Client: How does a minibinder cover a greasy patch bordered by charges? The target is a LysR family transcriptional regulator from Bacillota, possibly just one domain.

Target: MEIRVLRYFIAVVQEGSISAAAKFLHLSQPTLSRQLRELEEELGVVLFDRGNRYITLTEKGAFFSSAST

Starting binder: SPRAAVLSPLAALYRILKDLIDDIREEDDVDPEDIDDVTTVYEYARRVLSELRREFPDDPELQRAIRRAARRIRRLFDDFMRDA

Backbone model:
């Protein structure tokens, strides 16, 4: 993973949303969202906050839903 | 499996933390921004761990798996801070 994309992820954590992080980074929201999707594809998961419970593990993982929460 | 689903965010965070640390170690110097970045990822992982511990109080196997993930993430962070 490129350190630049990892730092984009860190900005989302710090700012609390993709929209706020995009403003902080001086990127368009579609540009930041695309970079984060590429990171999630490399990791084989989709990460959501507790309000978005869909998680997909690919390559060496299992598909699952968070319906139990 | 339902347990794999609960643990996958922790595996992703471990991978992010490890790759960030490895990339930083390829640089000549670790600066305060690098320490702040690693700390941010670690603290986020601590929040996720805390939430997962609270969410599944009646699943001892899952609690043990969460504790194992927590130890691996903590060890990775502690090793970085020792060398930084």

Consultant: The starting binder uses two helices. Its A12, I16, L20 and Y44 lie against nonpolar target side chains, while its D34 and D37 pair with target R7 and its R15 with target E42. All structures and outcomes here are computed, not measured. Each design is compared with the baseline, the best binder so far.

Client: What does Y44->K + F56->Q do?

Consultant: The modelled interaction gets far weaker, leaving no reliable binding geometry. Binder Y44 rests on target F9 and V13, where a charged lysine probably fits poorly. Binder F56 makes no steady contact, but its loss could affect the fold.

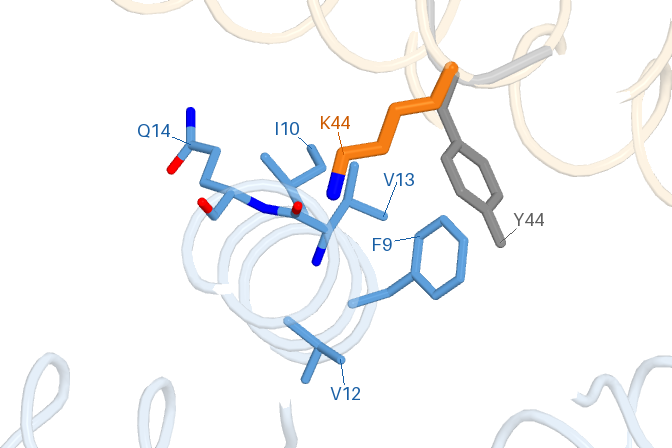
Y44->K overlaid on the baseline pose near target F9 and V13, with the old side chain gray, the new orange and target residues blue. In every panel, a dashed line is a polar contact in that particular model; the text follows the consensus of the predictions, so the two can differ.

Client: And A5->I + E51->W?

Consultant: It badly underperforms in silico and cannot be placed reliably. Neither original residue touches the target steadily, so contacts don't explain this.

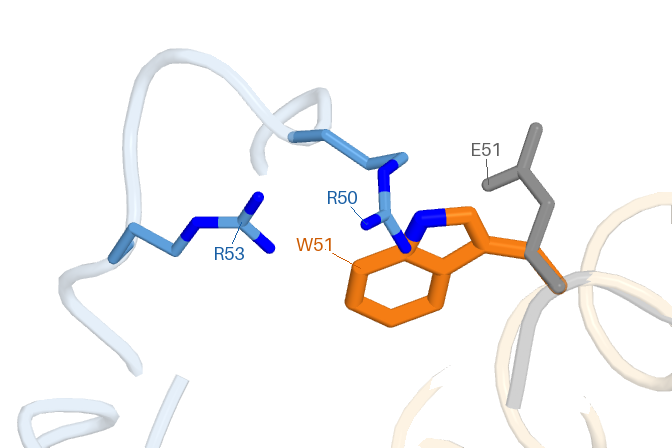
E51->W overlaid on the baseline pose, with target R50 and R53.

Client: What about A4->G + V6->I + S8->A + D34->E?

Consultant: That is inferior by the score. The binder shifts, and its residue 34 loses the salt bridge to target R7 despite keeping its charge. This may be the cost, though the other edits, which at most graze the target, could contribute.

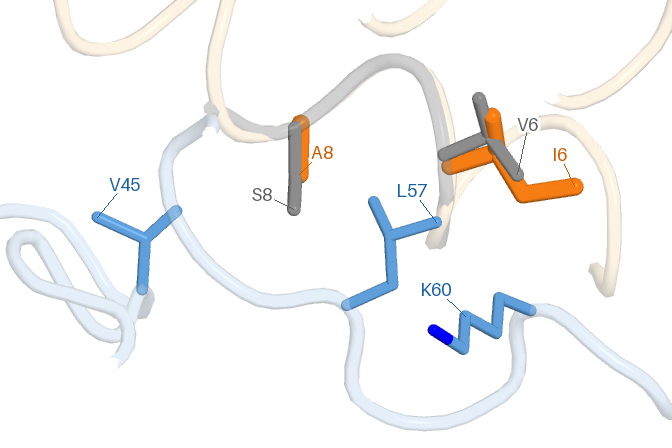
S8->A and V6->I in the new pose, with target V45, L57 and K60.

Client: How does P9->Y + E33->R fare?

Consultant: It outperforms in silico and becomes the baseline. Binder P9 only brushes target I55, whereas tyrosine, in a shifted pose, lies against target V45, L47 and L57. Binder R33 gains contact with target R7, though their like charges sit close. The added nonpolar burial plausibly helps, but neither edit is tested alone.

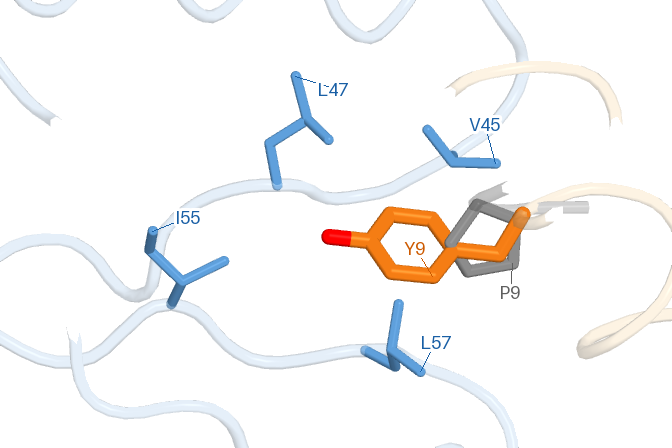
P9->Y in the new pose, with target V45, L47, I55 and L57.

Client: What of I16->M + R33->E + D37->H + L52->A?

Consultant: It is far inferior by the score, with no dependable pose. In the baseline, binder I16 meets target F9 and L43, binder L52 meets target L57, and binder R33 and D37 meet target R7. Disturbing packing and charge together leaves the cause open.

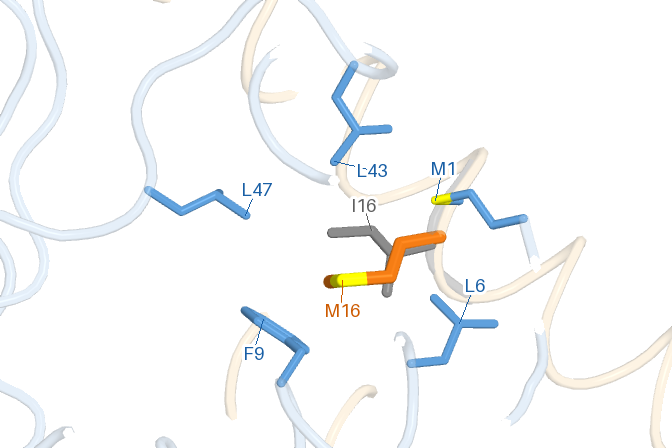
I16->M overlaid on the baseline pose, with target L6, F9 and L43.

Client: And A12->V + Y44->D?

Consultant: The modelled interaction gets much weaker, and placement is uncertain. Aspartate puts a charge where the binder's ring covers target F9, V13 and I55, which is probably costly. Branched valine may also crowd target L43 and V45.

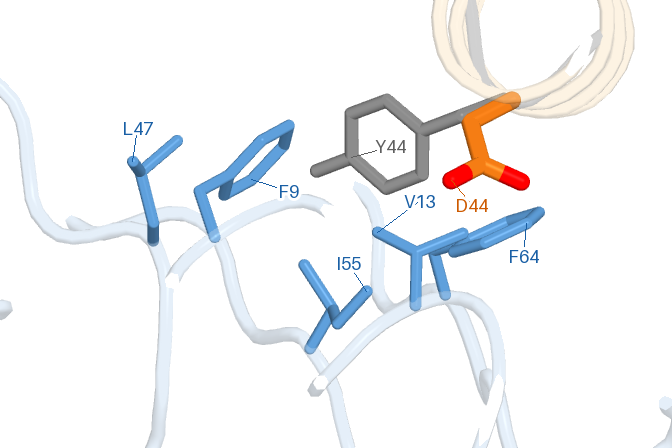
Y44->D overlaid on the baseline pose, with target F9, V13 and I55.

Client: What happens with R33->E + D37->P?

Consultant: This underperforms heavily in silico, without a settled pose. Glutamate might seem suited to target R7, but proline removes binder D37, which pairs with that arginine and touches target I10. Lacking a backbone NH, proline may also disrupt the helix.

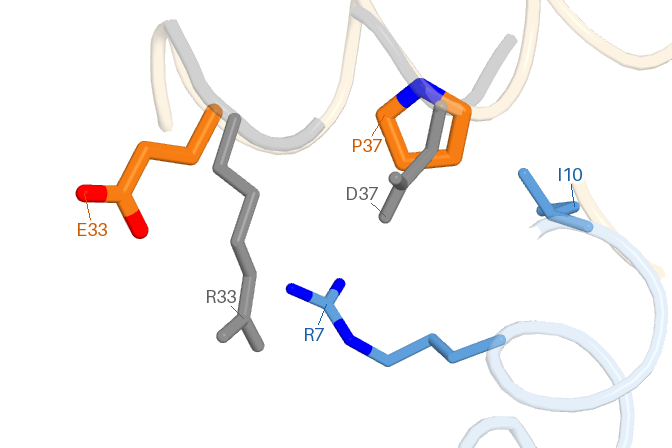
D37->P and R33->E, with target R7 and I10.

Client: How about L20->I + E51->K?

Consultant: By the score it is far inferior, and no trustworthy pose emerges. Binder L20 nestles among target I3, L6 and I10, where isoleucine's earlier branch may fit poorly. Binder E51 only grazes target F63, though reversing its charge could matter too.

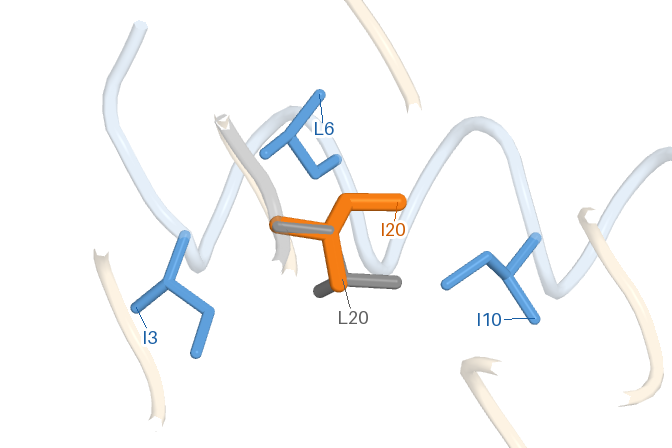
L20->I overlaid on the baseline pose, with target I3, L6 and I10.

Client: And A12->M + V48->A?

Consultant: The modelled interaction weakens sharply, with no clear docking. Binder A12 sits against target L43 and V45, perhaps without room for methionine. Binder V48 has no steady contact in this baseline, but may support the fold.

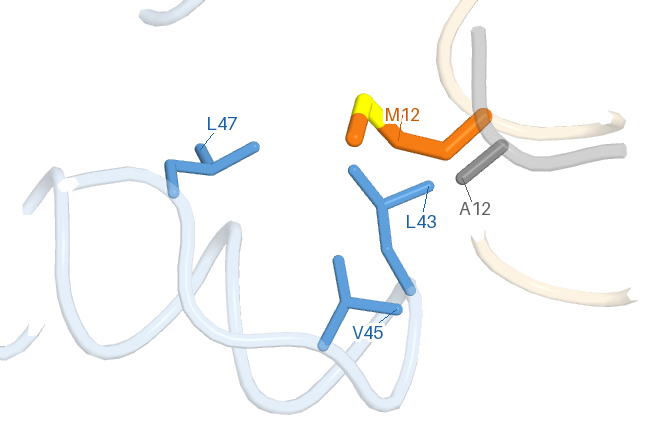
A12->M, with target L43, V45 and L47.

Client: What does D23->S + Y44->F give?

Consultant: It is about level in silico, so the baseline stays. Serine still touches target I3 but loses the hydrogen bond to its backbone. Phenylalanine keeps target F9 and V13 while losing target I55, suggesting that the ring matters more than the hydroxyl.

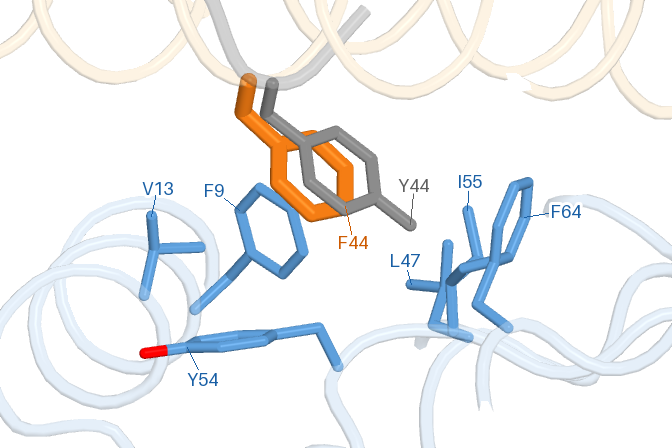
Y44->F, with target F9, V13 and I55.

Client: And L20->I + R33->E?

Consultant: It underperforms by a wide margin in silico, with its placement unresolved. The edits alter side chains touching target I3, L6 and I10, and target R7, respectively. Each appears in other large losses, but never alone, so either could be responsible.

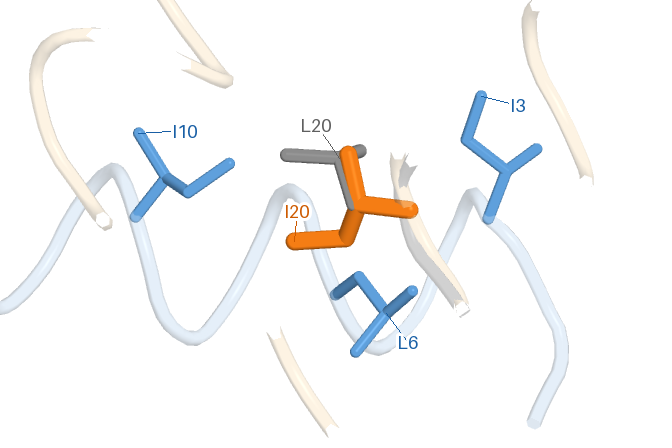
L20->I overlaid on the baseline pose, beside target I3, L6 and I10.

Client: What about D19->S + D23->Q + E43->R + D79->R?

Consultant: The modelled interaction gets stronger, and all four edits join the baseline. Binder Q23 hydrogen-bonds to the backbone of target M1 and I3, a job previously split between binder D19 and D23. Binder S19 only skims the target, and neither arginine contacts it steadily. As the pose shifts, binder R15 loses target M1 and E42, and binder Y9 loses target L57. Glutamine's longer reach may compensate, though its effect isn't isolated.

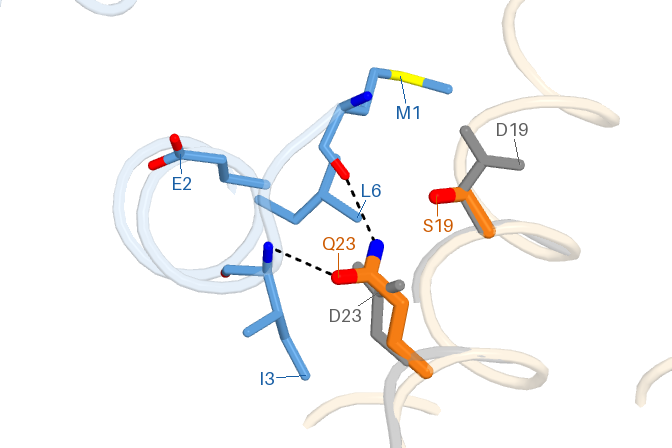
D23->Q and D19->S, with target M1, E2, I3 and L6.

Client: How does Y44->F + D83->Q do?

Consultant: It roughly ties by the score and is not kept. Phenylalanine again covers target F9 and V13, this time dropping target L57. Binder residue 83 makes no steady contact either way.

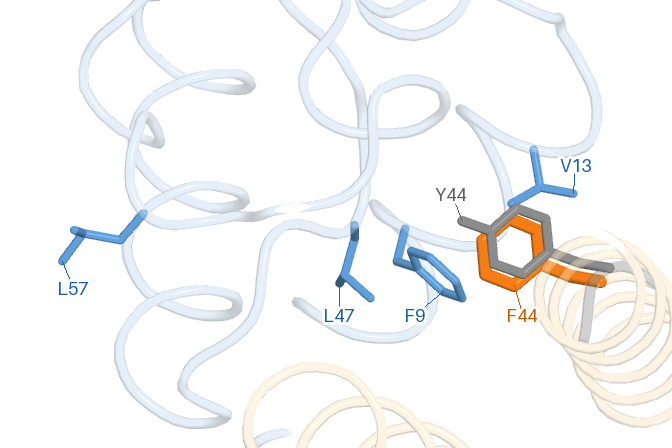
Y44->F, with target F9, V13, L47 and L57.

Client: And E27->Q + A65->G?

Consultant: This design is superior by the score and becomes the baseline. Neither position contacts the target steadily, so any effect is presumably indirect. The pose shifts, binder Y9 gains a hydrogen bond to the backbone of target L47, and binder I16 reaches target L6.

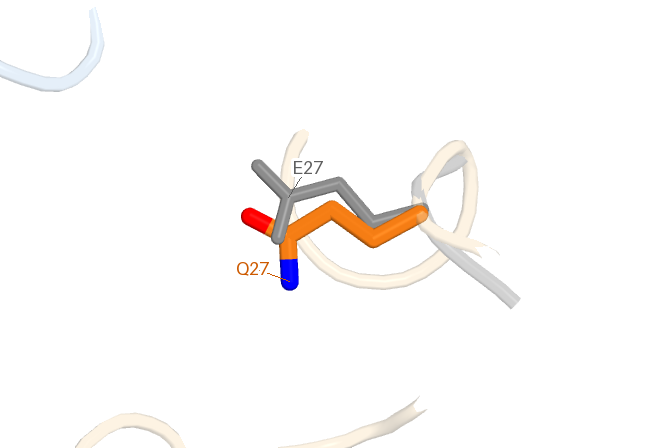
E27->Q, with no target residue close enough to draw.

Client: What of P2->E + A12->W + I16->L + Y44->I?

Consultant: The modelled interaction gets far weaker, with no credible pose. Binder P2 lacks steady contact, but the other three positions face nonpolar target residues. Tryptophan may crowd target L43 and V45, leucine may fit differently against target L6 and F9, and isoleucine removes the ring from target F9 and V13.

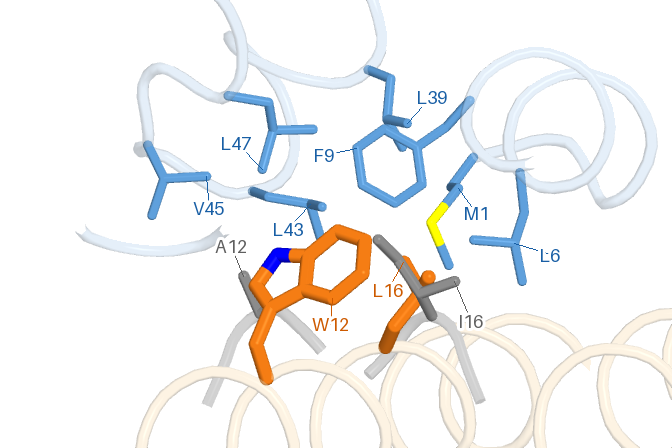
I16->L and A12->W, with target L6, F9, L43 and V45.

Client: And I16->V + D37->E?

Consultant: It underperforms in silico. Valine keeps target L6, F9 and L43 but misses target L47. Glutamate preserves the salt bridge to target R7, and binder L20 gains target I10. The smaller hydrophobe or the more flexible acid may explain the drop.

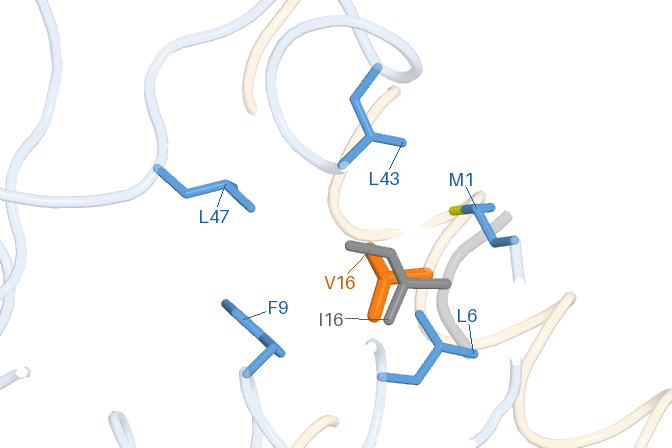
I16->V, with target L6, F9, L43 and L47.

Client: Which design is best overall?

Consultant: The one carrying P9->Y + D19->S + D23->Q + E27->Q + E33->R + E43->R + A65->G + D79->R, which far outperforms the start in silico and has a confidently predicted interface.

Its sequence: SPRAAVLSYLAALYRILKSLIDQIREQDDVDPRDIDDVTTVYRYARRVLSELRREFPDDPELQRGIRRAARRIRRLFDRFMRDA

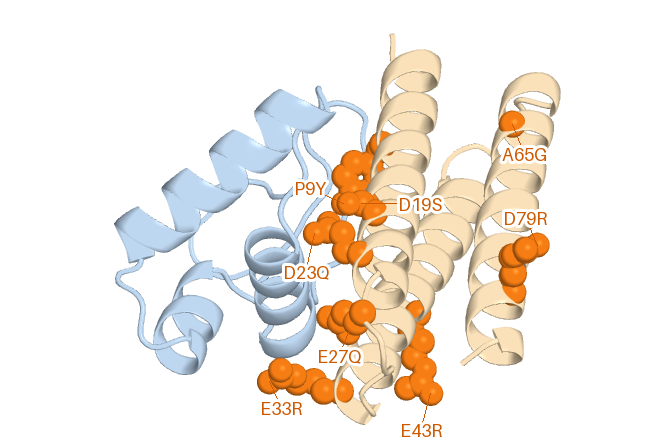
The final complex, target pale blue and binder pale orange, with side chains changed from the start as orange spheres.

Client: So what does this target want from a binder?

Consultant: The predictions favor closely fitted nonpolar packing with polar edges. On the binder's first helix, that means tyrosine at 9 against target L47 and L57, a small alanine at 12 against target L43 and V45, isoleucine at 16 by target L6 and F9, leucine at 20 by target I3, and glutamine at 23 for the target's N-terminal backbone.

On the second helix, they favor aspartates at 34 and 37 for target R7, and an aromatic ring at 44 over target F9 and V13. Binder T40 hydrogen-bonds to target Q14 and, with binder V41, covers target I10, though neither is varied.

Although the evidence comes from combined edits, the predictions argue against charge at binder position 44, bulk at 12, reshaped side chains at 16 and 20, and losing the salt bridges to target R7.